A lone arginine stands out in this site, the only positively charged residue on a patch otherwise made mostly of acids and leucines. The patch belongs to a winged helix-turn-helix transcriptional regulator from an Acidimicrobiaceae bacterium, and the binder is a helical minibinder of 75 residues. All structures and binding outcomes here are computed predictions, with no affinity measurements behind them.

Target sequence: MSISTEPDISLVFADPLRREILDLLADEQLCTCHLVELTGAKQPTISHHLKVLKQFGIVESEAVGRNTYYRIVSSSLIDYANSLISLAKKASYSQKERLGCQ

Starting binder: PSEEERRRNREAIERARRIRRRLVRGENLSDREIREAIEFIEGILRSSKYSEKAKRHAEFTLRKVYKYIERRAAQ

Folding the sequences together gives this model.
Amino acid sequence: MSISTEPDISLVFADPLRREILDLLADEQLCTCHLVELTGAKQPTISHHLKVLKQFGIVESEAVGRNTYYRIVSSSLIDYANSLISLAKKASYSQKERLGCQ
Amino acid sequence: PSEEERRRNREAIERARRIRRRLVRGENLSDREIREAIEFIEGILRSSKYSEKAKRHAEFTLRKVYKYIERRAAQ
Repeated sequence: MSISTEPDISLVFADPLRREILDLLADEQLCTCHLVELTGAKQPTISHHLKVLKQFGIVESEAVGRNTYYRIVSSSLIDYANSLISLAKKASYSQKERLGCQ
Repeated sequence: PSEEERRRNREAIERARRIRRRLVRGENLSDREIREAIEFIEGILRSSKYSEKAKRHAEFTLRKVYKYIERRAAQ
């Protein structure tokens, strides 16, 4: 296997449609048909984005009757947010630190 | 449906979508903006001039308006 990195969760948020899907899921669980109607995107496109979100652990699904509903896994979002906060705190604390140039 | 009807419904859906986006992203809406949003939504729901699709978008948007109000009241 070539040199690889862990999947970069930050790329998930770069797509405007994936972000809109997350915004719609923020208050309630929705099925694929709701997301298709509310976003105006085609069903295969919505299904693709949901697959990506599931692969990164940001959403999960549940079968409820004949429908599949999606919800945000809030801990995944919180963990990512905390990693950014940690980076910012390190930078703030270290603003006058400088590696000397030789 | 006529071109006027199609335009009316498309514009209503687009406005409802913009309202929803503001509400779920936590933008600070004034009491006036909230009242205007509710008046717009209820106008769609009460009118026979709008399609069932436009009414479904209005209903979803109304749900988001109430969620926003609940969150603000819980501050």

On the target, that arginine is Arg19, in a helical stretch with Leu17, Glu20, Asp23 and Leu24. A loop carries Asp27, Glu28 and Leu30, and another helical stretch presents Glu37, Leu38 and Thr39, followed by Gly40. The binder meets this surface mainly with its first and third helices. Each variant applies one or more swaps to the reference, meaning the best design so far, and is compared with it.

According to the structural model, p.Ala16Met/p.Lys64Arg increases binding to the target. Position 16, in the first helix, has no steady target contact as either residue. In the third helix, Lys64 forms salt bridges with target Asp27 and Glu28 and a hydrogen bond to the backbone of target Leu24. Arg64 keeps these and also packs against Asp27, as suits its broad, flat guanidinium group. Elsewhere, binder Lys67 gains a hydrogen bond to the Asp27 backbone, while binder Arg21 loses its salt bridge to target Glu20. The arginine is the more plausible contributor, but the swaps are not separated, and both enter the reference.

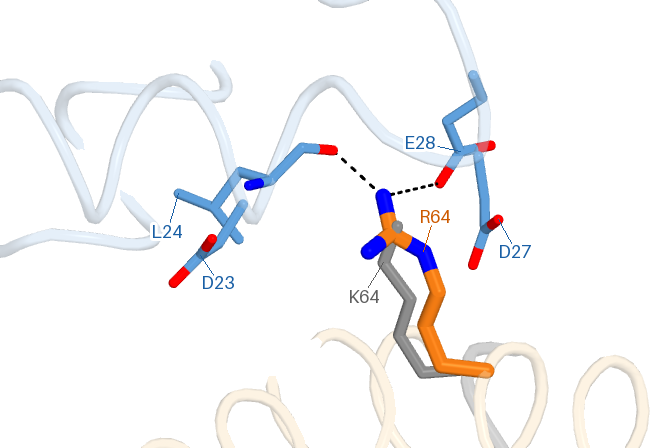
The p.Lys64Arg swap beside target Asp23, Leu24, Asp27 and Glu28, with the old side chain gray, the new one orange and target residues blue. Here and below, any dashes link polar atoms that lie close in one sampled model; the text follows the consensus of the predictions, so the two can differ.

Relative to the reference, p.Arg20Tyr/p.Lys67Arg is predicted to weaken the association. Arg20, in the first helix, donates a hydrogen bond to the backbone of target Leu38, and Lys67, in the third, lies against target Asp27. The variant cannot be placed reliably, so its new contacts are unknown. Position 67 keeps its charge, which casts some suspicion on the stiff, neutral tyrosine, but either swap could be responsible.

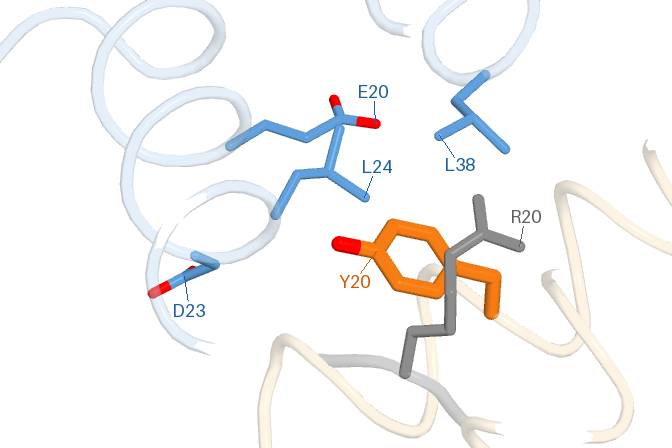
The p.Arg20Tyr swap with target Glu20, Asp23, Leu24 and Leu38.

After p.Arg56Ile/p.Lys67Val, the binder is expected to hold the target more loosely than the reference does. These third-helix swaps remove the charge that pairs Arg56 with target Glu37 and the amine that bonds Lys67 to the backbone of target Asp27. No dependable binding arrangement emerges. Short, branched hydrocarbons are probably poor partners for these acidic spots, though the cost cannot be divided between them.

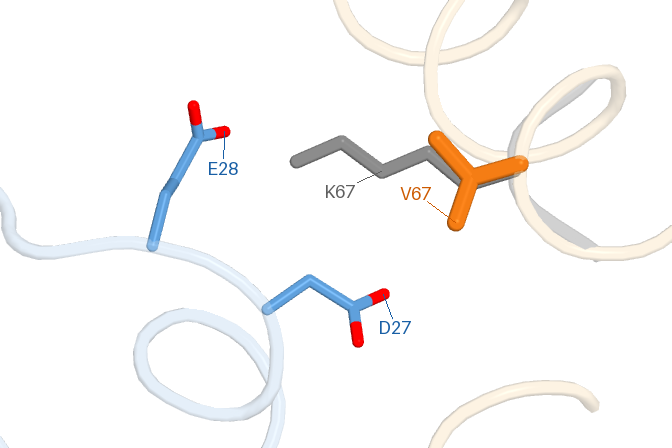
The p.Lys67Val swap near target Asp27 and Glu28, with the variant laid onto the earlier design's pose.

The predicted change in binding for p.Lys67Ala/p.Arg71Tyr is a decrease. Both original residues, a turn apart in the third helix, engage target Asp27: Lys67 by packing and a backbone hydrogen bond, Arg71 by a salt bridge. The variant's position on the target is uncertain, but neither replacement is charged, so the acidic loop may be left short of partners.

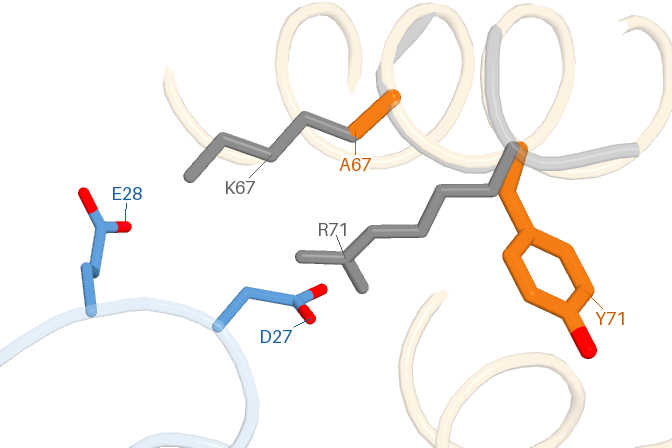
The p.Lys67Ala/p.Arg71Tyr swaps near target Asp27 and Glu28, with the variant laid onto the earlier design's pose.

With p.His57Asn, the design likely ranks above the reference in predicted binding. His57, in the third helix, packs against target Leu38 and hydrogen-bonds to the backbone of target Glu37. Asn57 does the same and also bonds to the Leu38 backbone, suggesting that a compact amide fits this stretch of main chain better than a ring. Binder Arg20 gains a salt bridge to target Glu20 and packing on target Leu24, and binder Arg17 settles against target Thr39, although Lys67 gives up its hydrogen bond. Asn57 is carried forward.

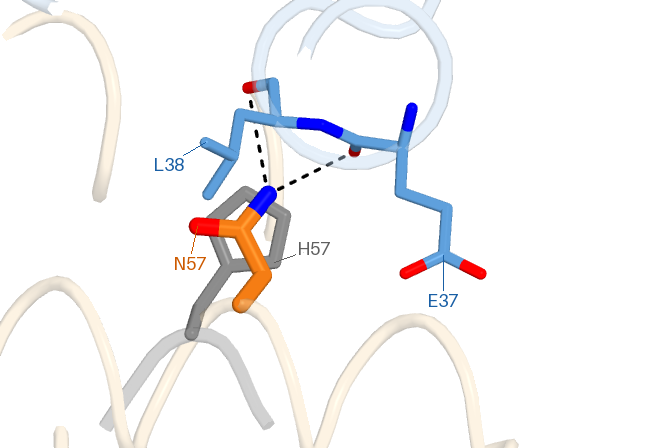
The p.His57Asn swap with target Glu37 and Leu38.

Against the reference, p.Arg64Ala likely loses on predicted binding. Arg64 ties together target Leu24, Asp27 and Glu28 through packing, salt bridges and a backbone hydrogen bond. Alanine makes no steady contact, and the binder sits differently on the target. This lone swap suggests that the long, charged side chain helps fix the binder's orientation.

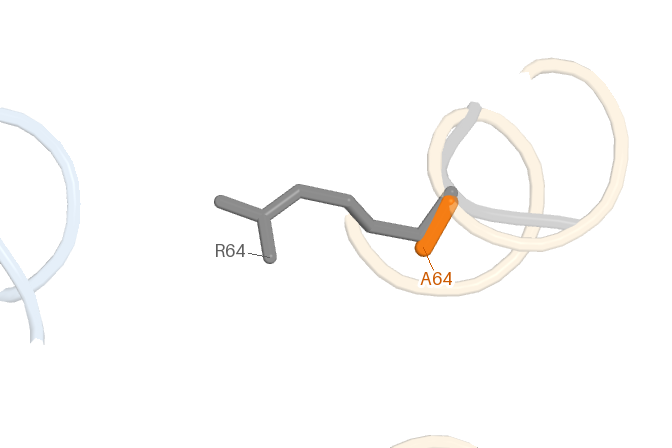
The p.Arg64Ala swap, with the old binder laid onto the new pose and no target residue close enough to draw.

In the structural model, p.Val24Ser increases binding. Valine and serine both pack against target Asp23 from this first-helix position, so the contacts do not explain the gain. A small hydroxyl may simply be a more comfortable neighbor for a carboxylate than valine's methyl groups are. Ser24 joins the reference.

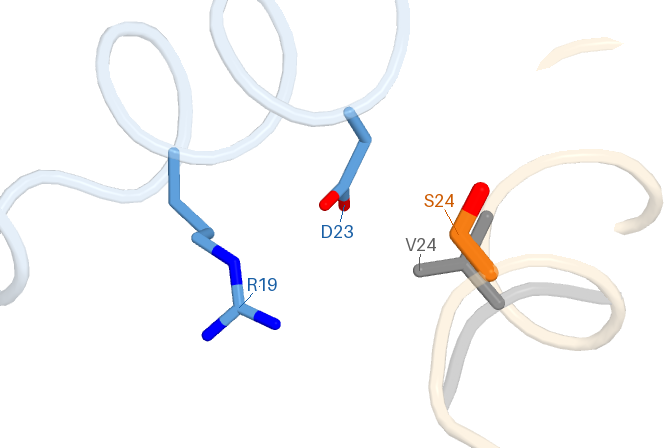
The p.Val24Ser swap with target Arg19 and Asp23.

Compared with the reference, p.Arg17Thr/p.Lys53Asn greatly weakens the computed association. From the first helix, Arg17 forms a salt bridge with target Glu20, packs on target Thr39 and bonds to its backbone. Thr17 only rests against Glu20. In the third helix, Lys53 packs on target Glu37, which Asn53 merely grazes. Binder Asn57 also loses its bond to the Glu37 backbone, and a new hydrogen bond from binder Ser24 to target Asp23 evidently does not compensate. Both swaps shorten a side chain and remove a charge, so this variant alone cannot assign the blame.

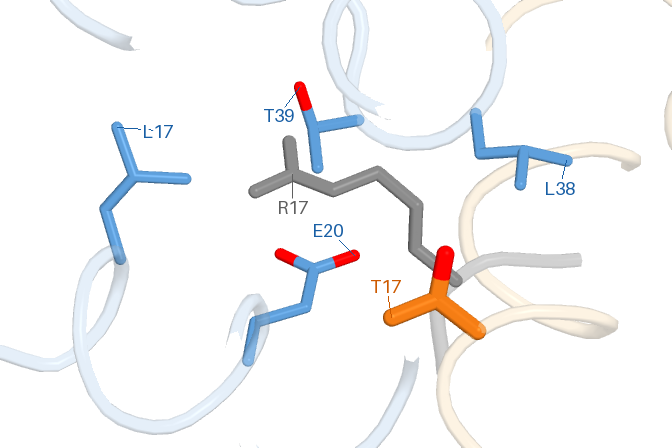
The p.Arg17Thr swap with target Leu17, Glu20, Leu38 and Thr39.

After p.Phe60His, the modelled hold on the target is far looser than the reference's. Phe60, in the third helix, lies against target Leu24, Leu30, Leu38 and Glu28, covering the hydrophobic center of the site. His60 gains a hydrogen bond to Glu28 but keeps only the packing on Leu38, and binder Arg20 slips off target Leu24. A polar bond seems a poor exchange for covering these leucines.

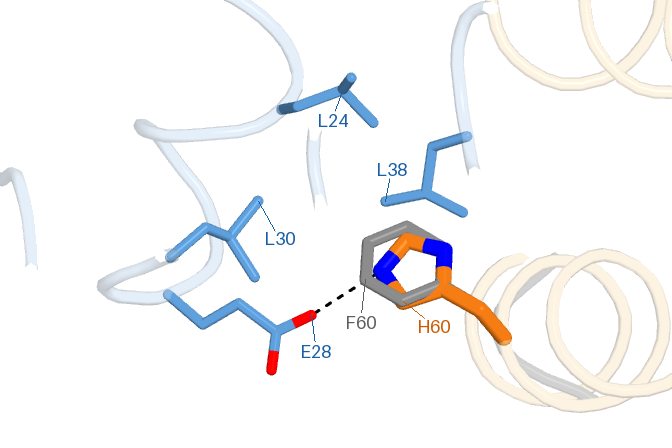
The p.Phe60His swap with target Leu24, Glu28, Leu30 and Leu38.

For p.Lys53Tyr/p.Lys67Tyr, the predicted change in binding is a large decrease. Tyr53 still packs on target Glu37 and adds a hydrogen bond to the backbone of target Val36. Tyr67 has no steady contact, but Lys67 only brushes target Asp27 in this reference. These contacts do not account for so large a drop. Added bulk or reduced positive charge facing an acidic surface could contribute.

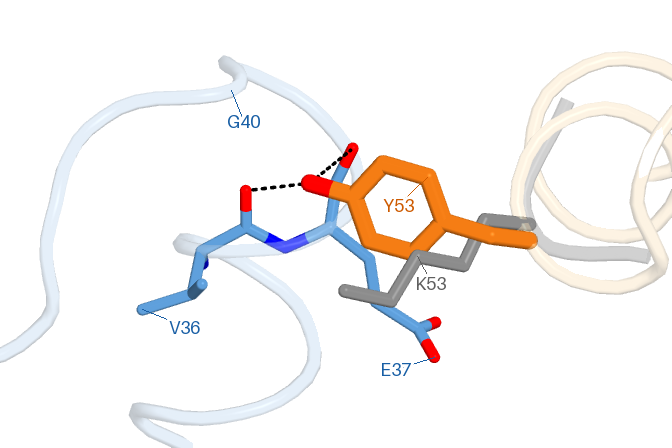
The p.Lys53Tyr swap with target Val36, Glu37 and Gly40.

With p.Arg17Thr alone, the design likely ranks far below the reference in predicted binding. Threonine hardly reaches target Glu20, and the arginine's salt bridge and hold on target Thr39 vanish. Binder Arg20 and Asn57 lose their bonds to the backbones of target Leu38 and Glu37, respectively, while binder Ser24 again bonds to target Asp23. This swap is therefore enough to produce a large loss without p.Lys53Asn, and Arg17 appears to steady its neighbors' contacts as well as making its own.

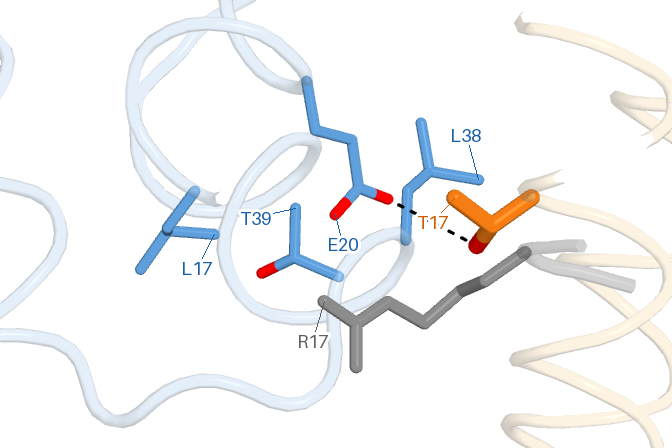
The p.Arg17Thr swap on its own, with target Leu17, Glu20, Leu38 and Thr39.

Set against the reference, p.Asn9Asp/p.Lys53Ser likely wins on predicted binding. Position 9, in the first helix, has no steady target contact before or after. Ser53 preserves the lysine's packing on target Glu37 and adds a hydrogen bond to it, so a short hydroxyl may meet this acid better than a long, mobile amine. Position 53 evidently need not be positive, although an indirect effect of Asp9 cannot be excluded. Both swaps are kept.

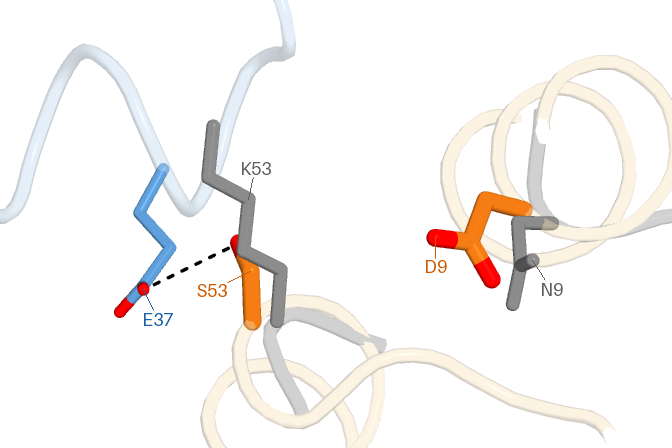
The p.Asn9Asp/p.Lys53Ser swaps, with target Glu37.

According to the model, p.Ile13Val leaves binding essentially unaffected. Ile13, in the first helix, only skims target Glu37, Leu38, Thr39 and Gly40, and valine skims the same stretch apart from Glu37. Trimming a carbon at this fringe seems to matter little, and the reference retains isoleucine.

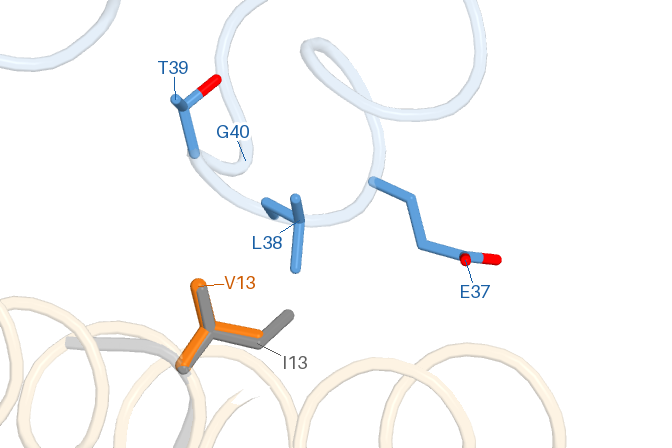
The p.Ile13Val swap with target Glu37, Leu38, Thr39 and Gly40.

Relative to the reference, p.Arg20Ala is predicted to weaken the association severely. Binder Arg20 pairs with target Glu20, packs on target Leu24 and Leu38, and bonds to the Leu38 backbone. With alanine, the model finds no trustworthy placement. Arginine seems to serve with both its hydrocarbon stem and its charged tip, a combination also missing from the earlier tyrosine.

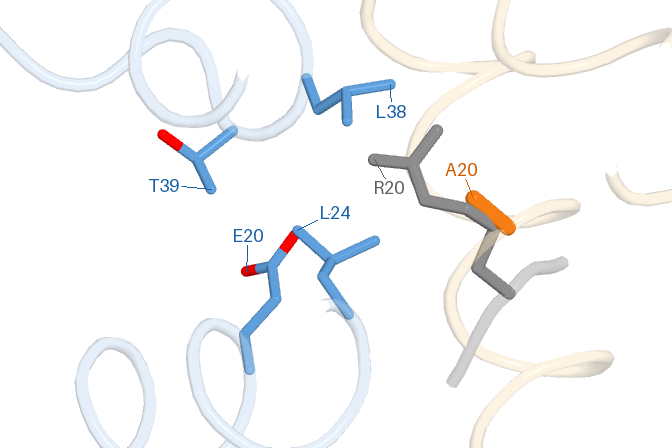
The p.Arg20Ala swap with target Glu20, Leu24, Leu38 and Thr39.

After p.Ile13Met/p.Arg71Gln, the binder is expected to grip the target less tightly than the reference does. Met13 retains only a glancing contact with target Glu37, and neutral Gln71 gives up the arginine's salt bridge to target Asp27. Target Leu38 also loses packing from binder Arg20 and its backbone bond from binder Asn57. The missing salt bridge is a plausible cause, but methionine may also disturb the fit around Leu38.

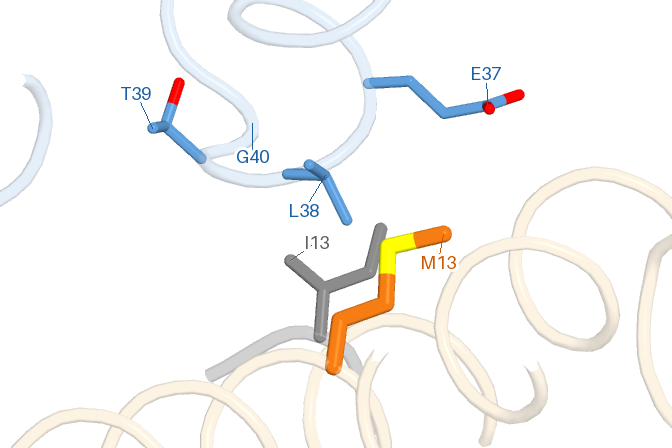
The p.Ile13Met swap with target Glu37, Leu38, Thr39 and Gly40.

The computed change in binding for p.Glu14Gln/p.Arg64Glu is a steep decrease. Glu14, in the first helix, makes only faint contact with target Thr39, whereas Arg64 is closely engaged with target Leu24, Asp27 and Glu28. The variant has no reliable docked structure. Glu64 would present a negative charge to those acids, making repulsion the likely explanation, although the swap at position 14 is not tested separately.

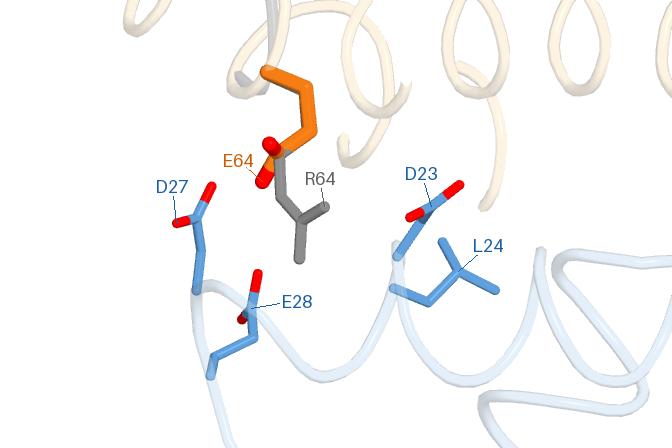
The p.Arg64Glu swap near target Asp23, Leu24, Asp27 and Glu28, with the variant laid onto the earlier design's pose.

With p.Arg17Gln/p.Phe60Tyr, the design likely falls far below the reference in predicted binding. Gln17 preserves the packing and backbone bond at target Thr39 but loses target Glu20, which binder Arg21 picks up with a salt bridge. Tyr60 keeps the phenylalanine's packing except on target Leu30. Binder Arg64 loses its packing on target Leu24 and its bridge to Glu28, and binder Ser53 stops packing on target Glu37. The lost charge at 17 and the added hydroxyl at 60 could each matter, in keeping with the earlier single swaps at these positions.

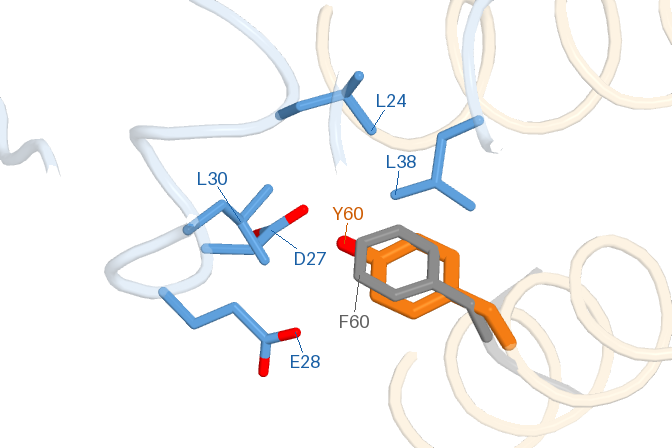
The p.Phe60Tyr swap with target Leu24, Asp27, Glu28, Leu30 and Leu38.

Against the reference, p.Asp31Glu likely ties on predicted binding. This second-helix position makes no steady target contact with either acid, so a slightly longer side chain of the same charge has little to alter. Asp31 stays.

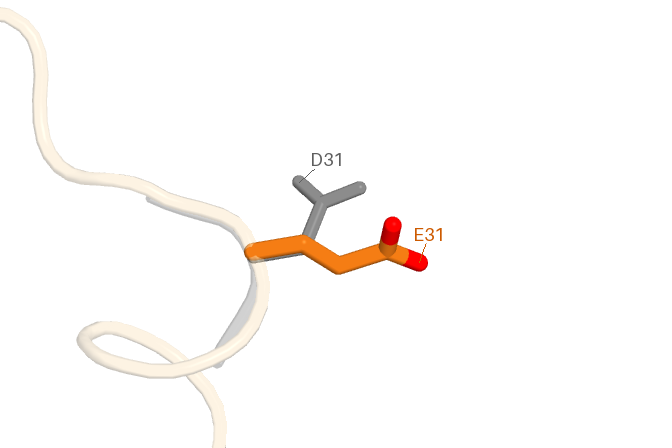
The p.Asp31Glu swap, with no target residue close enough to draw.

The best design overall carries p.Asn9Asp/p.Ala16Met/p.Val24Ser/p.Lys53Ser/p.His57Asn/p.Lys64Arg. It is predicted to bind far better than the starting binder, and its interface is modelled with confidence.

Final binder: PSEEERRRDREAIERMRRIRRRLSRGENLSDREIREAIEFIEGILRSSKYSESAKRNAEFTLRRVYKYIERRAAQ

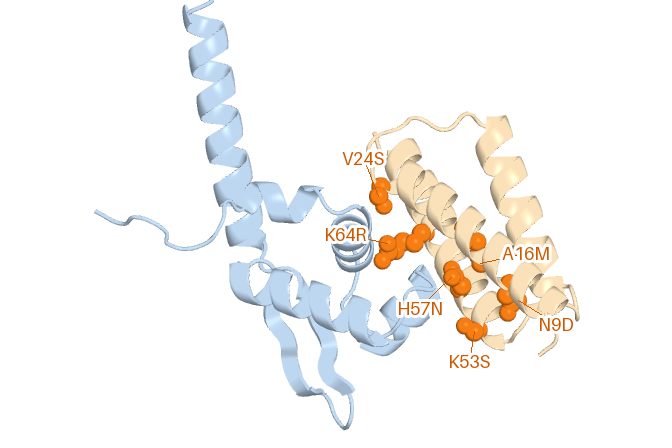
The whole final complex, with the target pale blue, the binder pale orange and side chains that differ from the start as orange spheres.

For this target, the predictions favor a hydrophobic ring surrounded by long, positive side chains. Binder Phe60 covers target Leu24, Leu30 and Leu38. Binder Arg17 and Arg20 link target Glu20 to the backbones of Thr39 and Leu38, and binder Arg64 engages target Asp27, Glu28 and the Leu24 backbone. Single swaps support each of these positions. The salt bridges from binder Arg56 to target Glu37 and from binder Arg71 to target Asp27 also look worth keeping, as does Lys67, though these residues are only ever changed in paired swaps.

Around that core, the predictions favor small polar residues on the binder: asparagine at 57 for the backbone of target Glu37 and Leu38, serine at 24 beside target Asp23 and, less certainly, serine at 53 for Glu37. Binder positions 13 and 31 tolerate the conservative swaps tried, while Arg25 remains an untested like-charge neighbor of target Arg19. The changes to avoid, on this computed evidence, are shortening or neutralizing the central arginines, placing an acid opposite the acidic loop, and trading the phenylalanine's cover of the leucines for a more polar ring.